A binder for this site on a DUF5655 domain-containing protein from unclassified Acidobacteriota faced a mixed chemical problem. The surface was largely helical, with hydrophobic side chains lying among acids and amides, so covering the former risked depriving the latter of water. The binder was a nanobody, numbered here sequentially along its chain, as is the target. All structures and binding changes were computational predictions, not observations.

Target sequence: MEIGIVRNRLTRAIAGARERTQQRRERTVTAGRAYEQFLEVVATPLARQIASSLKAEGYSFTVFTPGGGLRLANDRGRDDFIEFALDAASEPAQVVCRVSHTHGSRTLSDERPVKPHTPPDALTEEDVLAFLLDALEPWIER

Starting nanobody: DVQLQASGGGSVQAGGSLRLSCVASQNLDSNYALGWYRQVPGSQRERVALILSLGTDYAGSVEGRFTISRDNAKNSIYLQMNNLKPEDSAVYYCRAVYRGDYWGQGTQVTVSS

Backbone model:
């Protein structure tokens, strides 16, 4: 095998790896920007309206936006909340929620997508509302 | 690709009213998050109003004075602005978000004392 053939194969493999890395970086930046828009335009305004509506019905929830994130917390629990996050590692990137419930002395936590295989810029208000209503059920059941 | 055209801006004395219109190049169904924003030179764009399923969302500074609405038959969203104040002077932009972030070109509102 000629040394030039080996060198050319290695050079192409390195170039291909660098291109894939750059493409991943670009997709991550794009997903992050779309996630910020999603929180601003859809998720945060909706969460605030839901918290206000719940308060009128006697359920106390608080909306937190720490570091540009979003958490809807049940004021009656220490670890009772729904927290939005970006899963930029999946393809396509997707929005996930960590849902934490306290049952007696135990805290149960689950993480699932708002809508599977759906990037932030394709999520609608109805998608988020349906998810939040489902996630809130344990706290509003009698 | 959605194109948005904003209109209805102008000059008005404080206490007056204006109605802004934004016409879309295609139907803006319930998948789109729709709103109005404004920008004063030297500042960032700020949210004015959004259309949401549980109701409309307004910035505190305009609540009770501004009303956002939509007319699906005309592919349009509107901003009715009543009791205008000098601090409402800005370029107003409509926005639609779904599988992209689309902005109108802006329409100037000037409120004089």
């Amino acid at each position: 095998m000629e040394i030039g053939i080996v060198r050319n194969r290695l050079t192409r493999a390195i170039a291909g790896a660098r291109e894939r890395t750059q493409q991943r970086r670009e997709r991550t930046v794009t997903a992050g920007r779309a996630y910020e828009q999603f929180l601003e335009v859809v998720a945060t305004p909706l969460a605030r309206q839901i918290a206000s509506s719940l308060k009128a019905e006697g359920y106390s929830f608080t909306v937190f936006t720490p570091g540009g994130g979003l958490r809807l917390a049940n004021d009656r629990g220490r670890d009772d909340f729904i927290e939005f996050a970006l899963d930029a590692a999946s393809e396509p990137a997707q929005v996930v929620c960590r849902v934490s419930h306290t049952h007696g002395s135990r805290t149960l936590s689950d993480e699932r997508p708002v809508k599977p295989h759906t990037p932030p810029d394709a999520l609608t208000e109805e998608d988020v509302l349906a998810f939040l209503l489902d996630a809130l059920e344990p706290w509003i059941e009698r | 690709d959605v194109q948005l055209q904003a209109s209805g801006g102008g000059s008005v004395q404080a206490g007056g009213s204006l109605r802004l219109s934004c016409v879309a190049s295609q139907n803006l169904d319930s998948n789109y998050a729709l709103g109005w924003y404004r920008q004063v030179p030297g500042s960032q764009r700020e949210r004015v109003a959004l259309i949401l399923s549980l109701g409309t969302d307004y910035a505190g500074s305009v609540e009770g004075r501004f009303t956002i609405s939509r007319d699906n038959a005309k592919n349009s969203i509107y901003l009715q602005m009543n009791n205008l104040k000098p601090e409402d002077s800005a370029v107003y932009y409509c926005r639609a978000v779904y599988r992209g972030d689309y902005w109108g070109q802006g329409t100037q509102v000037t409120v004089s004392s």

## Trial 1: D29S and L52G

With D29S and L52G, the binder was predicted to bind about as strongly as the starting design, which remained the working design. Position 29 in CDR1 had no stable contact either way. In CDR2, Leu52 had rested against target Pro45, Gln49 and Glu125, whereas glycine only grazed Glu125. Binder Leu54 gained contact with Glu125, perhaps compensating, while binder Arg47 approached the like-charged target Arg48.

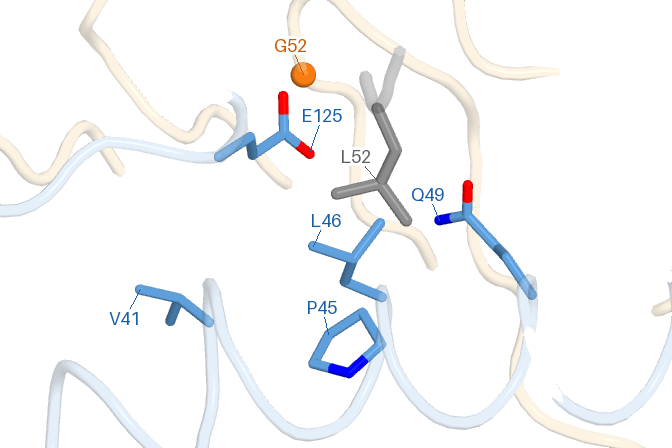
L52G near target Pro45, Gln49 and Glu125, with the old side chain gray, the new one orange and target residues blue. Dashes in these pictures mark polar contacts in a single prediction; the discussion ignores those that don't recur across predictions.

## Trial 2: L50Y

The L50Y variant lost much of its predicted affinity and was dropped. Leu50 in CDR2 had met the hydrophobic target residues Val41 and Pro45. The variant could not be docked reliably, so a poor fit of the larger, polar ring was only an inference.

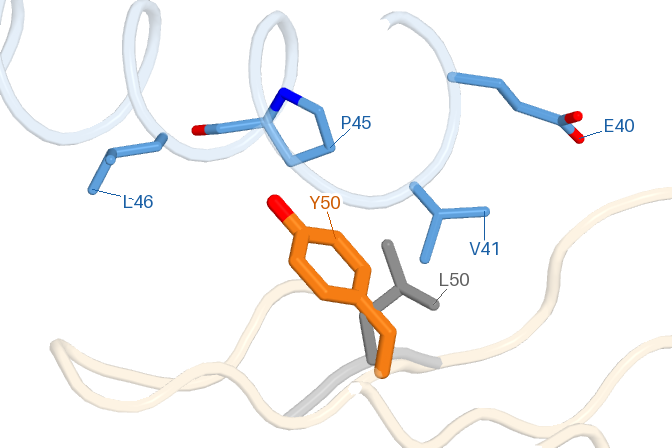
L50Y laid onto the earlier pose, near target Val41 and Pro45.

## Trial 3: L52N and V97I

For L52N with V97I, computed binding suffered greatly, and neither was kept. The changes put an amide at 52 and enlarged Val97 in CDR3, which had touched target Val41. No dependable complex emerged, and their effects could not be separated.

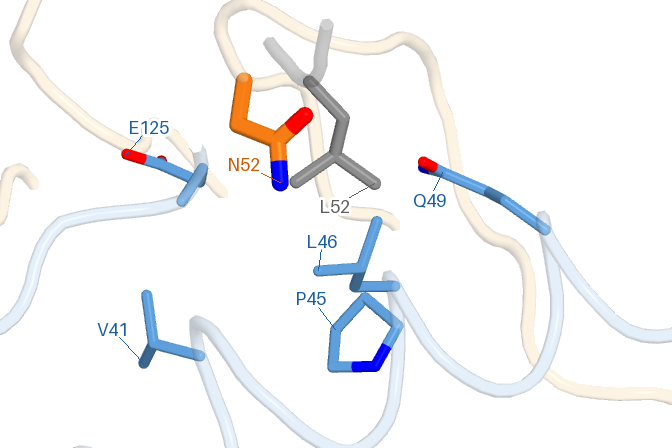
L52N near target Pro45, Gln49 and Glu125.

## Trial 4: L52I

Under L52I, predicted binding was worse, and leucine stayed. Whether the contacts with target Pro45, Gln49 and Glu125 survived was uncertain. Isoleucine is similarly hydrophobic but branches nearer the backbone, suggesting that shape mattered.

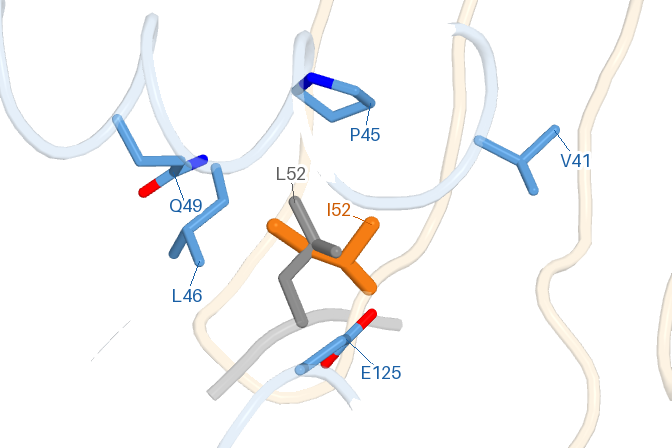
L52I near target Pro45, Gln49 and Glu125.

## Trial 5: S53I

With S53I, the binder was predicted to bind far more strongly and became the working design. Ser53 in CDR2 had hydrogen-bonded to target Glu125 through both backbone and side chain. Isoleucine kept the backbone bond and lay against target Glu125, Glu126 and Leu129. Covering leucine and the glutamates' aliphatic stems probably outweighed the lost hydroxyl bond.

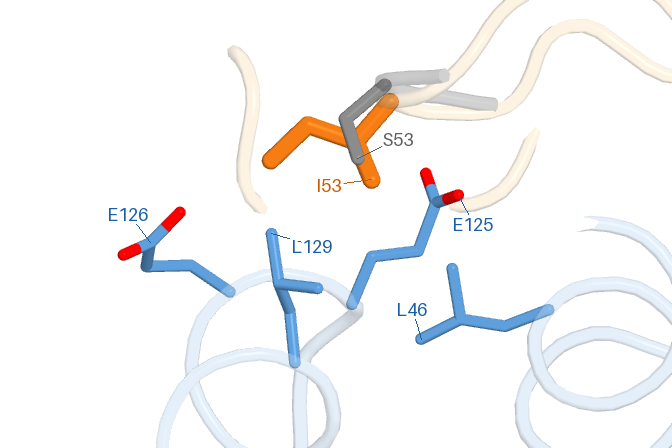
S53I near target Glu125, Glu126 and Leu129.

## Trial 6: N31F

The N31F variant showed a large predicted loss of affinity and was discarded. Asn31 in CDR1 had touched Thr124 in a target loop. A bulky ring may have suited this polar spot poorly, but its placement was unresolved.

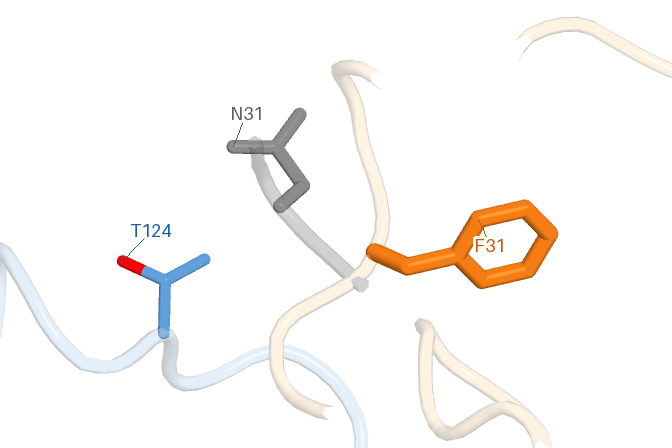
N31F laid onto the earlier pose, near target Thr124.

## Trial 7: R95P

For R95P, modelled binding fell sharply, so arginine was retained. Arg95 in CDR3 had formed a salt bridge with target Glu40. Proline removes the charge and constrains the backbone; without a trustworthy structure, either could have been responsible.

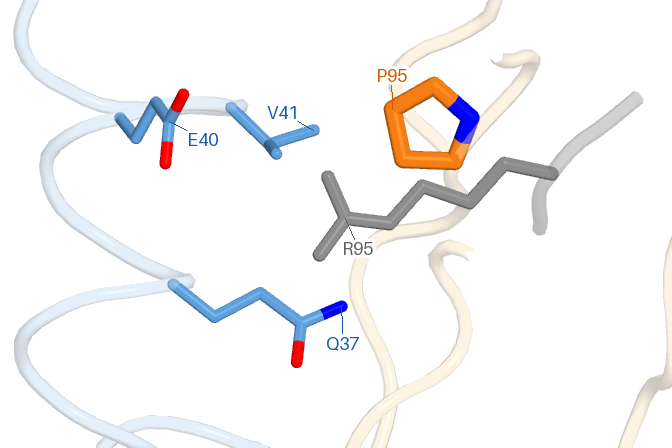
R95P near target Gln37, Glu40 and Val41.

## Trial 8: L54F and V97W

Under L54F and V97W, predicted binding was better, and both were carried forward. Where Val97 had reached only target Val41, tryptophan also met Ala34, Gln37, Phe38 and Asp121. In CDR2, Leu54 had touched target Leu46, Gln49 and Ile50; phenylalanine touched Leu46 and Leu129. A backbone hydrogen bond to target Gln49 passed from binder Gly55 to Thr56. Both rings plausibly buried hydrophobic surface, but neither was tested alone.

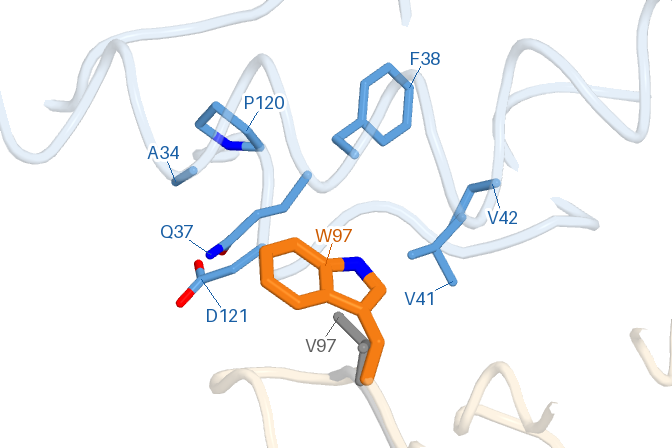
V97W near target Ala34, Gln37, Phe38, Val41 and Asp121.

## Trial 9: G100S

With G100S, the binder was expected to bind far more weakly than the working design, and glycine stayed. Gly100 in CDR3 had only brushed target Asp121, and the variant's position was uncertain. The contacts did not explain the loss; the loop may have needed glycine's conformational freedom.

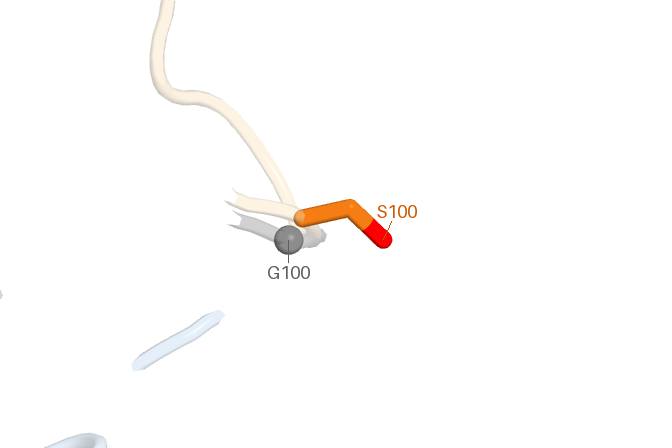
G100S, with no target residue close enough to be drawn.

## Trial 10: L50D and R99G

The variant combining L50D and R99G lost substantial predicted affinity and was set aside. Leu50 had contacted target Pro45, while Arg99 in CDR3 had touched target Ala122 and hydrogen-bonded to Asp121, backbone to backbone. No credible complex was obtained. Burying a charge or loosening CDR3 could each have been costly.

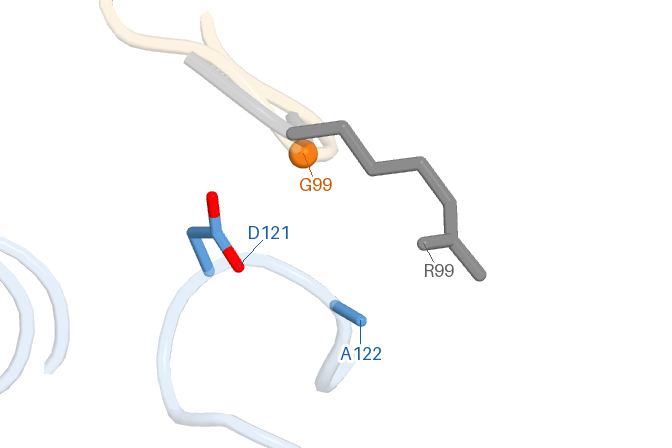
R99G laid onto the earlier pose, near target Asp121 and Ala122.

## Trial 11: Y98R

For Y98R, predicted binding suffered badly, and tyrosine remained. Tyr98 in CDR3 had lain against target Ala122 and Thr124. Arginine could not be placed with confidence despite the nearby target Asp121, hinting that a flat ring served better than a positive charge.

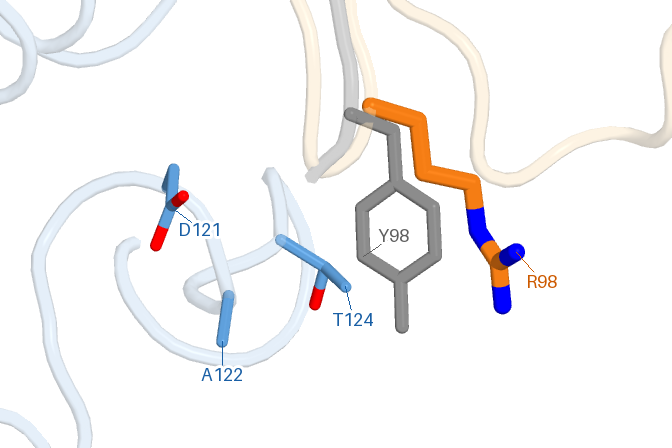
Y98R near target Asp121, Ala122 and Thr124.

## Trial 12: I53K and D101E

Under I53K and D101E, computed binding was essentially unaffected, and the working design stood. Lysine kept the backbone bond to target Glu125 but lost isoleucine's packing with Glu125 and Leu129. In CDR3, Asp101 had hydrogen-bonded to target Gln37, which glutamate scarcely reached. Binder Phe54 gained packing and a backbone bond with Glu125, possibly offsetting these losses.

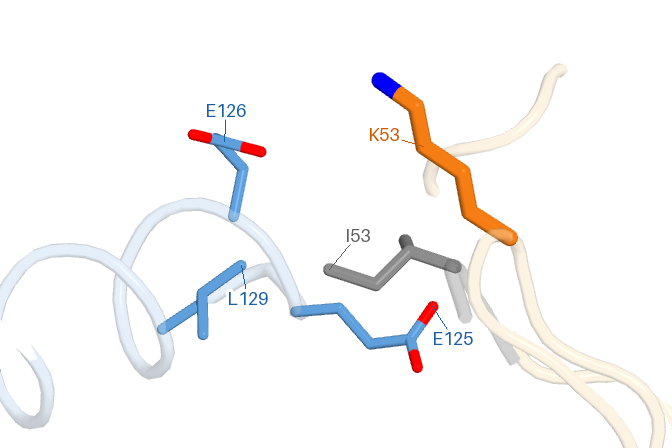
I53K near target Glu125, Glu126 and Leu129.

## Trial 13: G55S

With G55S, the binder was predicted to bind more strongly and became the working design. Gly55 in CDR2 had lacked a lasting contact; serine touched target Gln49 and hydrogen-bonded to Glu125 through backbone and side chain. Binder Phe54 also gained a backbone bond to Glu125, while Leu52 moved from target Pro45 and Gln49 to Val42. Surrounding the carboxylate with donors probably drove the gain.

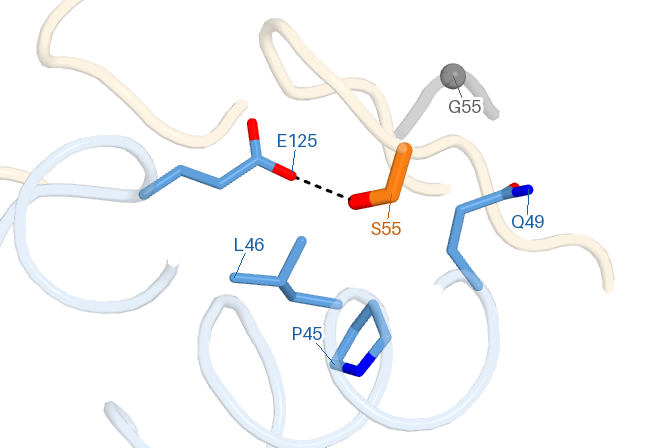
G55S near target Gln49 and Glu125, with the old binder laid onto the new pose.

## Trial 14: L52W and R99K

The variant with L52W and R99K lost considerable predicted affinity and was not kept. Lys99 preserved arginine's contacts. Trp52 exchanged target Val42 for Pro45, still touched Glu125 and hydrogen-bonded to the Val41 backbone, but binder Ser55 lost its backbone bond to Glu125. The bulky ring may have disturbed CDR2, although its effect was not isolated.

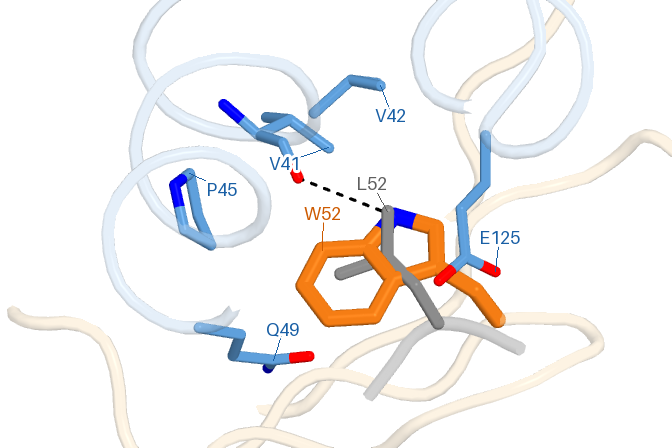
L52W near target Val41, Val42, Pro45 and Glu125.

## Trial 15: L52I

For L52I in this newer background, modelled binding suffered greatly, and leucine was retained. Isoleucine still touched target Glu125 but lost Val42. New contacts from binder Arg47 to the target Glu40 backbone and from Leu50 to target Pro45 evidently did not compensate. Since glycine had been tolerated in trial 1, an ill-fitting shape may have cost more than missing contact.

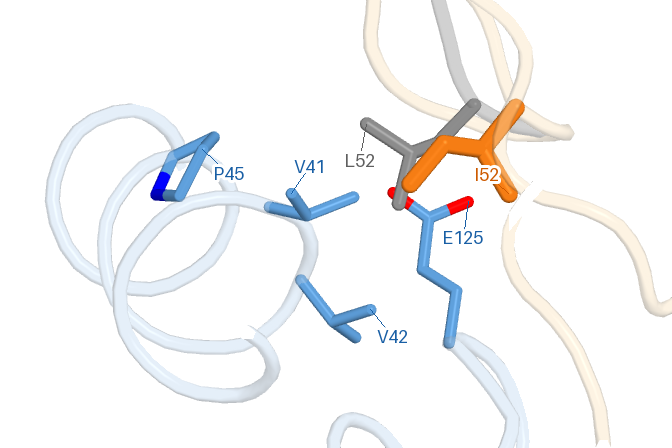
L52I near target Val42 and Glu125.

## Trial 16: G100I

Under G100I, predicted binding was far worse, and the change was dropped. Gly100 had by then formed a backbone hydrogen bond to target Asp121; isoleucine made no persistent contact. The binder shifted, separating Trp97 from target Ala34 and Tyr98 from Ala122, and breaking Arg99's backbone bond to Asp121. As with serine, a side chain here appeared incompatible with the loop's fit.

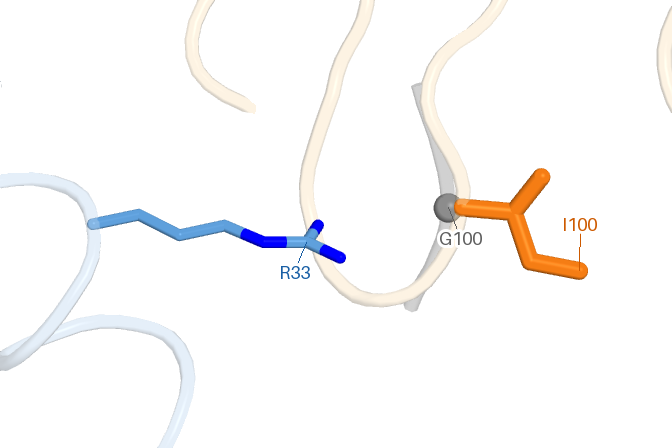
G100I near target Arg33, with the old binder laid onto the new pose.

## What the predictions favored

The best design came from trial 13 and carried S53I, L54F, G55S and V97W. Its interface was modelled confidently, and its predicted binding was far better than at the start.

Final nanobody: DVQLQASGGGSVQAGGSLRLSCVASQNLDSNYALGWYRQVPGSQRERVALILIFSTDYAGSVEGRFTISRDNAKNSIYLQMNNLKPEDSAVYYCRAWYRGDYWGQGTQVTVSS

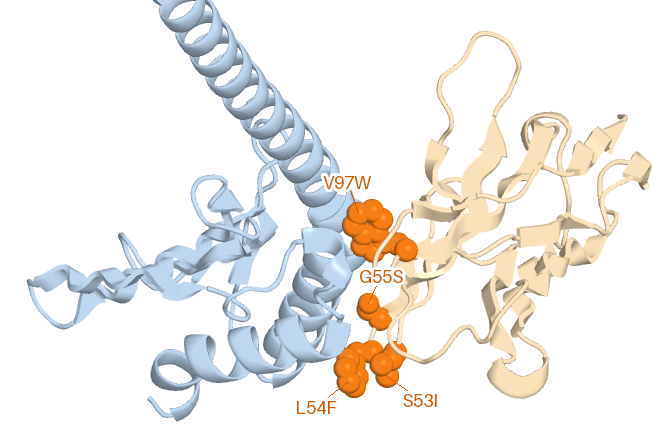
The final complex, with the target pale blue, the binder pale orange and side chains differing from the start as orange spheres.

In CDR2, the predictions favored backbone hydrogen bonds from positions 53 to 55 converging on target Glu125, aided by a small hydroxyl side chain at 55. Isoleucine outperformed serine at 53, although its packing did not persist in the final model, where Phe54 covered target Glu126 and Leu129. Leucines at 50 and 52 suited target Val41 and Val42.

In CDR3, they favored a large aromatic at 97 (introduced alongside Phe54) against target Phe38 and Val41, and tyrosine at 98 over Ala122 and Thr124. Arg99 and Gly100 held target Asp121 through their backbones, and Arg95 ended up hydrogen-bonded to target Gln37.

The predictions argued against replacing Gly100, and against phenylalanine at 31, tyrosine at 50, isoleucine at 52, proline at 95 and arginine at 98. Aspartate at 50 and asparagine or tryptophan at 52 also looked unfavorable, though only in paired changes.